# Shaping a minibinder for glutamyl-tRNA amidotransferase

A lysine stands out from a largely helical surface of the target, glutamyl-tRNA amidotransferase from the Patescibacteria group, and meets the first helix of a 94-residue minibinder. All structures and binding effects here are computed rather than measured, and may be mistaken.

Target sequence, possibly a single domain: MTLKDQLMADMKQALKAGEKTRLSSIRLAISQVKNVEIDSGELDDAGVQQVLAKMVKQLKDALTEFQRAGRRDIVSAEQEKIKVLEEYLPDQLSDQELDRVVDEVIANSNQPRMGQVIGQVMAQAAGRADGAKVARLVKAKLG

Starting binder: MSEEEKEEIEIAEKAEEQAKEYKEKINELIEEAKGKEEDLVYLYKLREEKMYIEAVIFVLEVLAKEGEPELRESYKKLAKDIKKELKKLLKKAQ

Here is the predicted structure of the unmutated complex.
């Protein structure tokens, strides 16, 4: 069962259960996947997860704006949308777990170079870490 | 009646129920907004209700293409009716 099949099935169940935010969020996810597929061709599960991860990042960026404006009611509603989409993404590494992965990659390199270390960390994290966060952490550790 | 047909009928009945409830909610938002022109909270809430009912319509449109063959015309008609009512409500909000 593909992620696209799962999203479709979950959307139908969300309507049956009266789960308003869940239904709206899944429908938007499906629409965004289809939009990307117009330009890129059919996506596999990893491609679908990349679309969802980008949507989560966009929602989190917008959430910062609502927090700055003091709109707590909107913040709470937007956080619920993020939680729905995150159900389809692998659990992200904690800061502590990521720190440990970076240290291990550096320790196992004879002459660690920033690009090589970043690449190996991203591969070991298997999509559970933000690339910009990894780059900042690696830069801090290598100087 | 098969379990699949029973499930689809239940989903369609829920969709009709939700459309009635959101018609009432949208009318309430319109009444609350009188005198509060350009209130960002009102515009956000109206957008959220619209998005929800559009998702309900979308599920019915999926069932109209992929659901039980005997029920597809019923799903198509229900989706069309809800969409038409939503358009009427949104014009009223202008």
């Amino acid at each position: 069962m593909t992620l696209k099949d799962q999203l479709m099935a979950d959307m139908k169940q969300a309507l049956k259960a009266g789960e308003k935010t869940r239904l709206s969020s899944i429908r938007l996810a499906i629409s965004q996947v289809k939009n990307v597929e117009i330009d890129s061709g059919e996506l596999d599960d990893a491609g679908v997860q990349q679309v969802l991860a980008k949507m989560v990042k966009q929602l989190k960026d917008a959430l910062t704006e609502f927090q700055r404006a003091g709109r707590r009611d909107i913040v709470s509603a937007e956080q619920e949308k993020i939680k729905v989409l995150e159900e389809y993404l692998p659990d992200q590494l904690s800061d502590q777990e990521l720190d440990r992965v970076v240290d291990e990659v550096i320790a196992n390199s004879n002459q660690p170079r920033m690009g090589q270390v970043i690449g190996q960390v991203m591969a070991q994290a298997a999509g559970r870490a933000d690339g910009a966060k990894v780059a900042r952490l690696v830069k801090a550790k290598l100087g | 009646m098969s379990e699949e047909e029973k499930e689809e009928i239940e989903i369609a009945e829920k969709a009709e129920e939700q459309a009635k409830e959101y018609k009432e909610k949208i009318n309430e938002l319109i009444e609350e907004a009188k005198g509060k022109e350009e209130d960002l909270v009102y515009l956000y809430k109206l957008r959220e209700e619209k998005m929800y009912i559009e998702a309900v319509i979308f599920v019915l449109e999926v069932l109209a293409k992929e659901g039980e063959p005997e029920l597809r015309e019923s799903y198509k008609k229900l989706a069309k009716d809800i969409k038409k009512e939503l358009k009427k409500l949104l014009k009223k909000a202008q």

That lysine is target K16. The binder's second helix runs across the rest of the site, from target M8 and L15 toward I74 and K81. Each design makes one swap in the parent, the best binder so far, and is compared with it.

## Q to M at position 18

Problem: What does methionine do in place of this first-helix glutamine?

Solution: Predicted affinity decreases. Q18 only grazes target L15, while M18 rests against target G18 in a loop. A glycine offers little surface to bury, which may make this a poor exchange for a polar side chain.

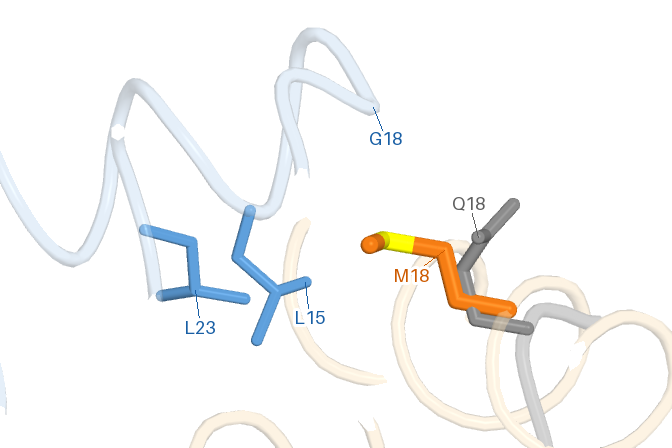
Q to M at position 18 near target L15, G18 and L23, with the old side chain gray, the new one orange and target residues blue. Throughout, dashed lines are the polar contacts of just the one model drawn; some don't hold up in repeat predictions, and the text doesn't count them.

## F to M at position 58

Problem: How does a flexible side chain compare with a ring on the second helix?

Solution: The prediction is essentially level, so F58 stays. Both side chains lie against target M11, R27 and I30, and binder E54 gains a salt bridge to target R27. Hydrophobic bulk seems to matter more here than aromaticity.

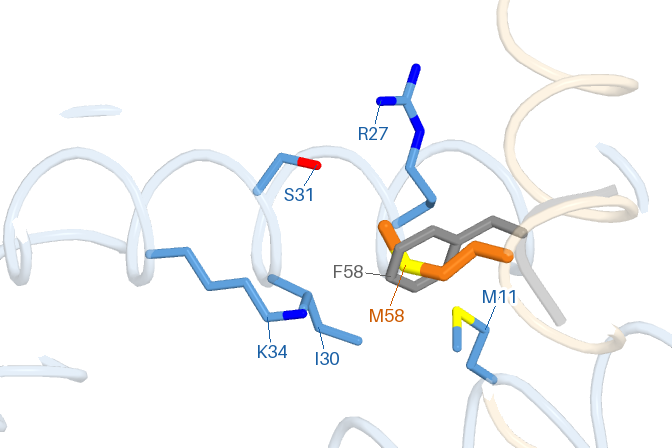
F to M at position 58, with target M11, R27 and I30.

## E to K at position 7

Problem: What follows from reversing this charge on the first helix?

Solution: The design is a much poorer predicted binder. E7 hydrogen-bonds to target Q13 and lies along target K16, forming a salt bridge. K7 hardly reaches K16 and probably repels it. A new contact between binder F58 and target M8 does not compensate.

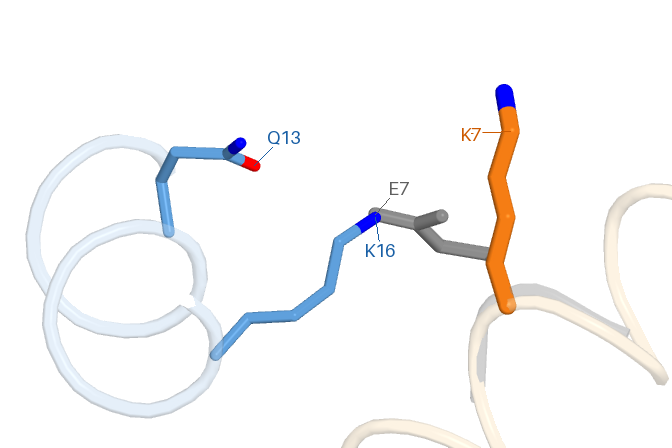
E to K at position 7, with target Q13 and K16.

## A to V at position 15

Problem: How does a larger, branched residue fare here?

Solution: It comes out behind in the prediction. V15 presses on target L15, which alanine only brushes, and binder F58 reaches target M8. However, binder E7 no longer packs against target K16. Valine's bulk and weaker helix preference may unsettle the first helix.

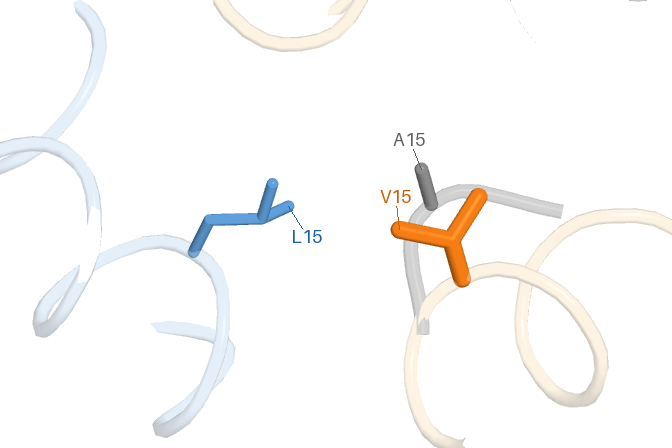
A to V at position 15, with target L15.

## L to F at position 40

Problem: What happens with an aromatic ring early in the second helix?

Solution: Predicted affinity increases, and this design becomes the parent. L40 merely skims target R71, whereas F40 settles against target F66 and I74. The broad ring probably buries a hydrophobic patch that leucine leaves unused.

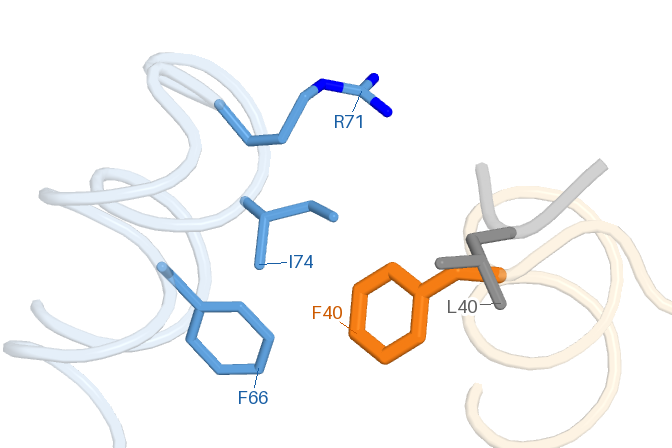
L to F at position 40, with target F66, R71 and I74.

## A to S at position 55

Problem: What does adding a hydroxyl do here?

Solution: Predicted binding is about unchanged, and the parent keeps A55. Serine sits against target L23 and R27 just as alanine does. It seems small enough to fit, but its hydroxyl finds no hydrogen bond to the target.

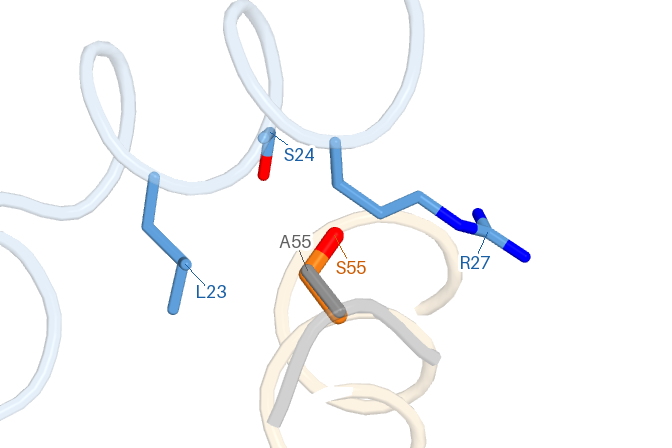
A to S at position 55, with target L23, S24 and R27.

## F to H at position 58

Problem: How does histidine's ring compare with phenylalanine's?

Solution: Predicted affinity decreases sharply. H58 still meets target M11 and R27 but loses target I30. Since methionine keeps that contact and is tolerated, histidine is probably too polar or too short for the patch.

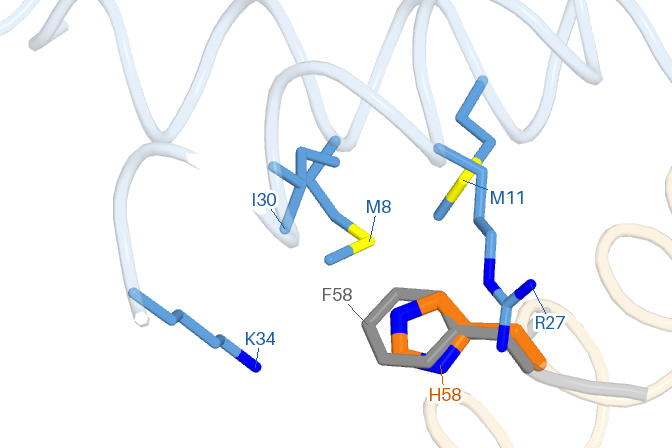
F to H at position 58, with target M11, R27 and I30.

## A to G at position 15

Problem: What comes of removing this methyl group?

Solution: The design falls far behind in the prediction. Either residue only brushes target L15, but binder E7 and E10 lose their packing on target K16, and binder F40 leaves target I74. A new salt bridge from binder E21 to target K20 does not offset this. Glycine, like valine, favors helices less than alanine, which may explain both results.

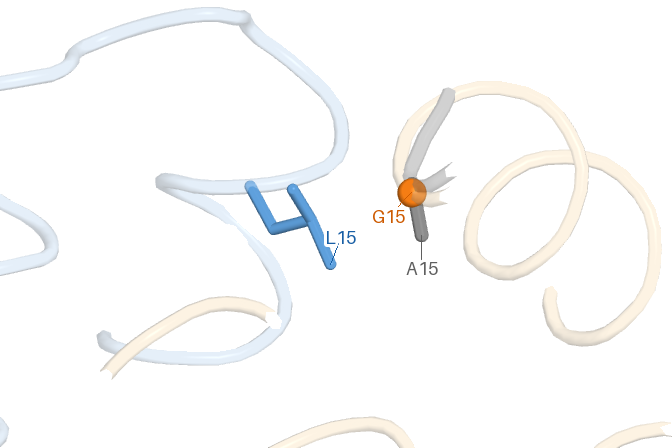
A to G at position 15, with target L15.

## E to K at position 48

Problem: What does a charge reversal do midway along the second helix?

Solution: It gives a far poorer predicted binder. E48 sits near the like-charged target E78 but forms a salt bridge with target K81. With lysine, no reliable binding arrangement emerges. Pairing with K81 apparently matters more than relieving repulsion from E78.

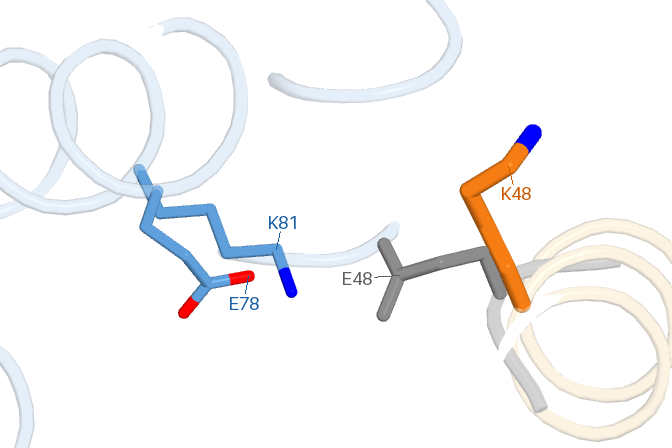
E to K at position 48, overlaid on the parent's pose, with target E78 and K81.

## Y to E at position 52

Problem: How does an acid fare in place of this tyrosine?

Solution: Predicted affinity drops steeply. Y52 lies against target K20 and L23 and makes a backbone hydrogen bond with target S24. E52 keeps only the K20 contact, suggesting that a charge complementary to lysine cannot replace the ring's fit.

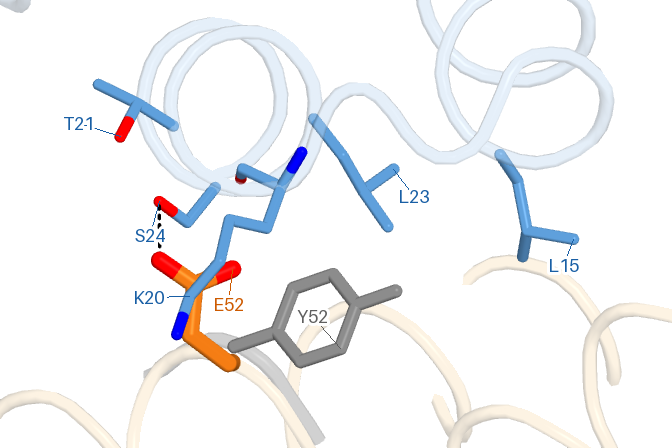
Y to E at position 52, with target K20, L23 and S24.

## Y to R at position 52

Problem: What about a long, basic side chain at the same place?

Solution: This design comes out far behind in the prediction. R52 likewise keeps target K20 but loses L23 and S24. Other contacts reshuffle: binder E21 replaces E49 as the salt-bridge partner of target K20, and binder F40 loses target I74. With either charge, the likely problem is the missing tyrosine.

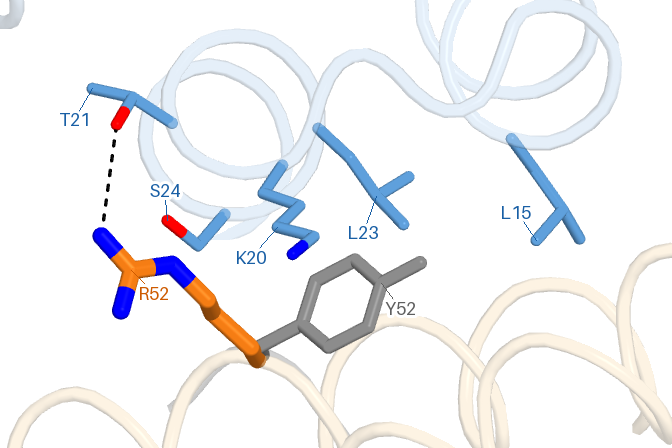
Y to R at position 52, with target K20, L23 and S24.

## Y to L at position 44

Problem: What does leucine do in place of this second-helix tyrosine?

Solution: Predicted affinity decreases greatly. Y44 covers target I74 and E78 and hydrogen-bonds to E78, while L44 holds no consistent contact. The binder shifts, taking its F40 off target F66 and I74 and its F58 off target I30. Tyrosine's reach and hydroxyl appear to anchor this end.

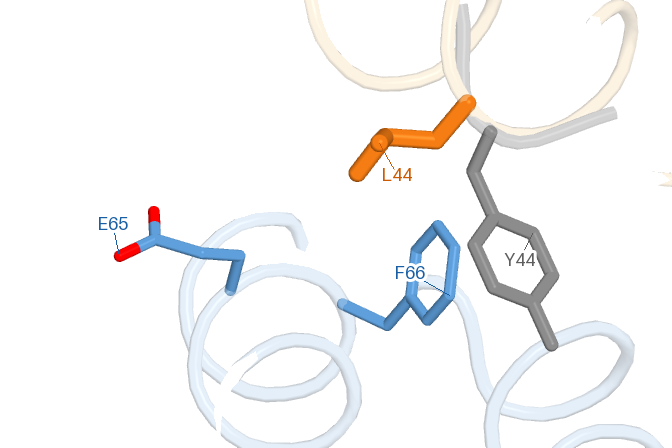
Y to L at position 44, with the parent overlaid on the new pose and target E65 and F66 drawn.

## K to W at position 14

Problem: How does tryptophan fare on the first helix here?

Solution: The result is a much poorer predicted binder. K14 rests against target L15 and K16, presumably through its slender hydrocarbon stem. With W14 the complex cannot be modelled with confidence, perhaps because the rigid ring does not fit.

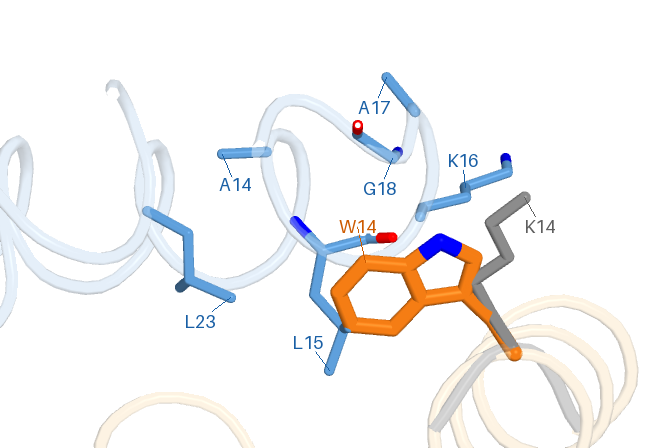
K to W at position 14, overlaid on the parent's pose, with target L15, K16 and their neighbors.

## E to G at position 54

Problem: What happens when this side chain is removed?

Solution: Predicted affinity falls a long way. E54 makes only glancing contact with target R27, yet the glycine design finds no dependable pose. That contact hardly explains the loss; glycine may weaken the second helix.

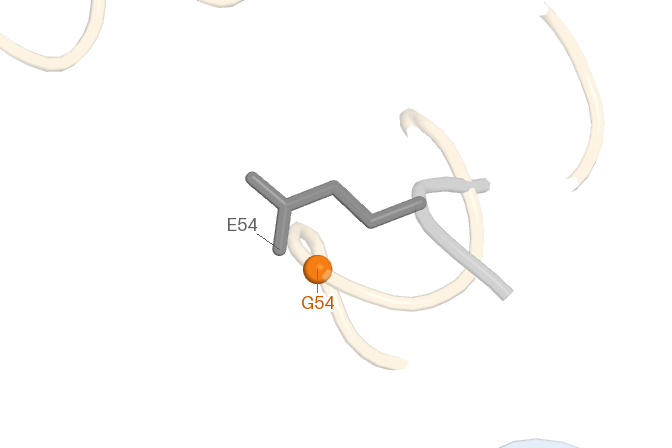
E to G at position 54, overlaid on the parent's pose, with no target residue close enough to draw.

## L to F at position 63

Problem: What does a ring do late in the second helix?

Solution: The prediction puts it far behind. F63 leans on target K12, which L63 scarcely reaches. The added contact does not explain the decline, though the ring might disturb the binder's own packing.

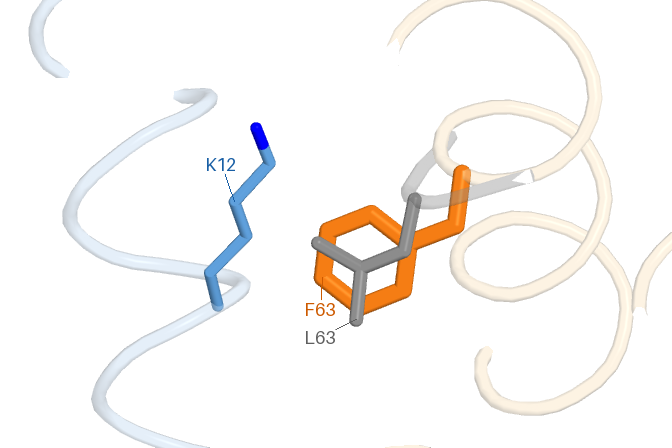
L to F at position 63, with target K12.

## M to N at position 51

Problem: How does a shorter, polar residue compare with this methionine?

Solution: It makes a better predicted binder and becomes the parent, with F40 retained. M51 packs against target L28, whereas N51 only lightly touches target S24 and L28. The contacts do not account for the gain; a smaller residue may let the helix seat more comfortably.

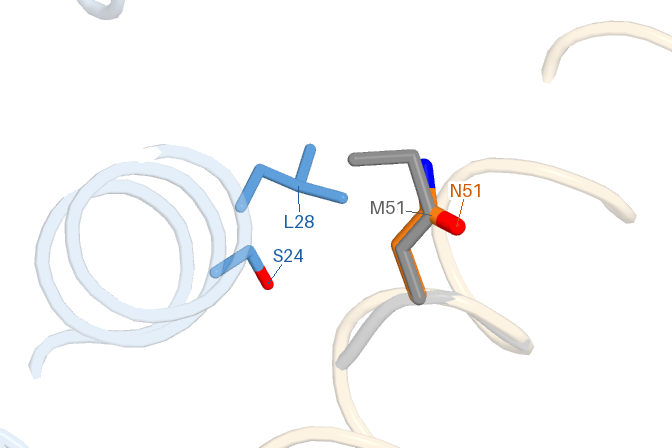
M to N at position 51, with target S24 and L28.

## Y to L at position 52

Problem: How does a purely hydrophobic residue fare here?

Solution: Predicted affinity decreases sharply. Tyrosine's contacts with target K20, L23 and S24 disappear, and the binder docks differently, with L52 against target D61 and E65. Taken with glutamate and arginine, this suggests the site depends on tyrosine's particular shape and chemistry.

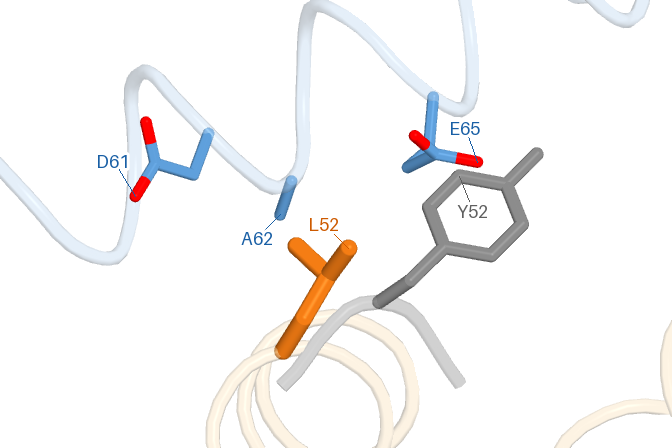
Y to L at position 52, with the parent overlaid on the new pose and target D61, A62 and E65 drawn.

## A to W at position 55

Problem: What does the largest side chain do here?

Solution: The design is a far poorer predicted binder. A55 nestles against target L23 and R27, and tryptophan leaves no trustworthy pose. Given that serine is tolerated, the likely limit is space.

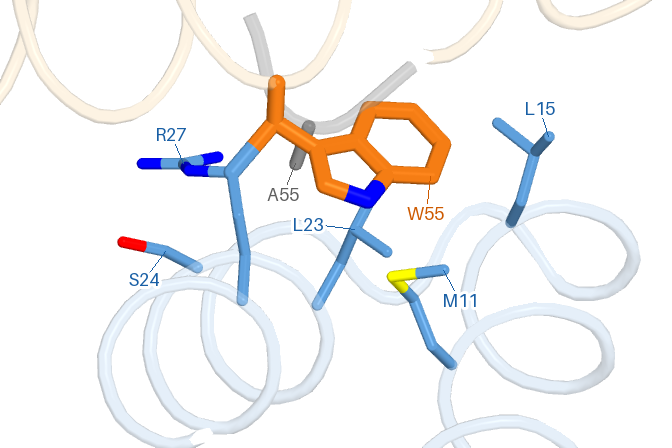
A to W at position 55, overlaid on the parent's pose, with target L23, R27 and nearby residues.

## V to I at position 59

Problem: What difference does one more carbon make?

Solution: Predicted affinity holds about steady, so V59 stays. Isoleucine keeps target M11 and L15 and adds K12. Binder I11 also gains target K12, but it and binder V56 lose target L15. The gains and losses seem to cancel.

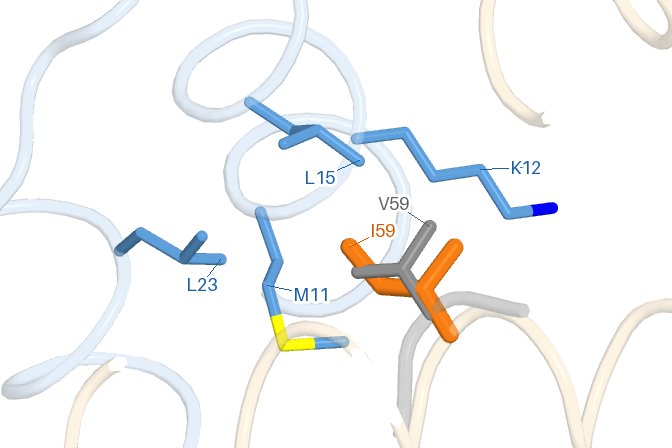
V to I at position 59, with target M11, K12 and L15.

## The final design

The best design carries L to F at position 40 and M to N at position 51. It comes out far ahead of the start in the prediction, with a confidently modelled interface.

Final binder: MSEEEKEEIEIAEKAEEQAKEYKEKINELIEEAKGKEEDFVYLYKLREEKNYIEAVIFVLEVLAKEGEPELRESYKKLAKDIKKELKKLLKKAQ

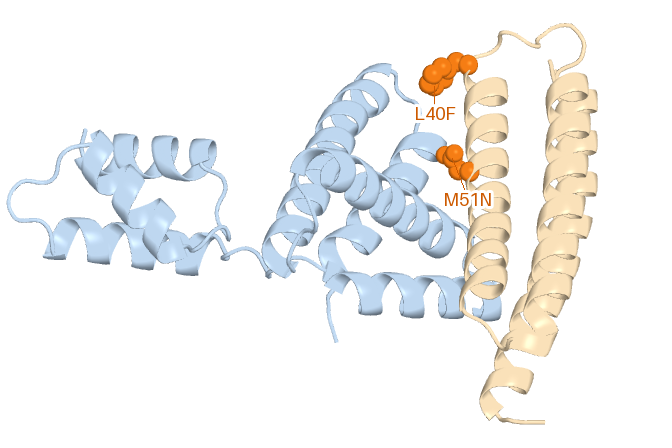
The final complex, with the target pale blue, the binder pale orange and the changed side chains as orange spheres.

## What this target wants from a binder

On the binder's first helix, the predictions favor glutamate at 7, which joins E10 in pairing with target K16, a slender lysine at 14 and alanine at 15. Binder I11 covers target L15 and K16.

On the second helix, they favor phenylalanine at 40 for target F66 and I74, tyrosine at 44 for target I74 and E78, and glutamate at 48 for target K81. Tyrosine at 52 fits target K20, L23 and S24, and asparagine is preferred to methionine at 51. Position 55 suits a small residue, 58 phenylalanine or methionine, and 59 valine or isoleucine against the hydrophobic surface around target M11.

The predictions argue against reversing the charges at binder positions 7 and 48, replacing the tyrosines at 44 and 52, or using histidine at 58. They also disfavor glycine at 15 or 54, valine at 15, methionine at 18 and large rings at 14, 55 or 63. More contact alone does not make a better predicted binder.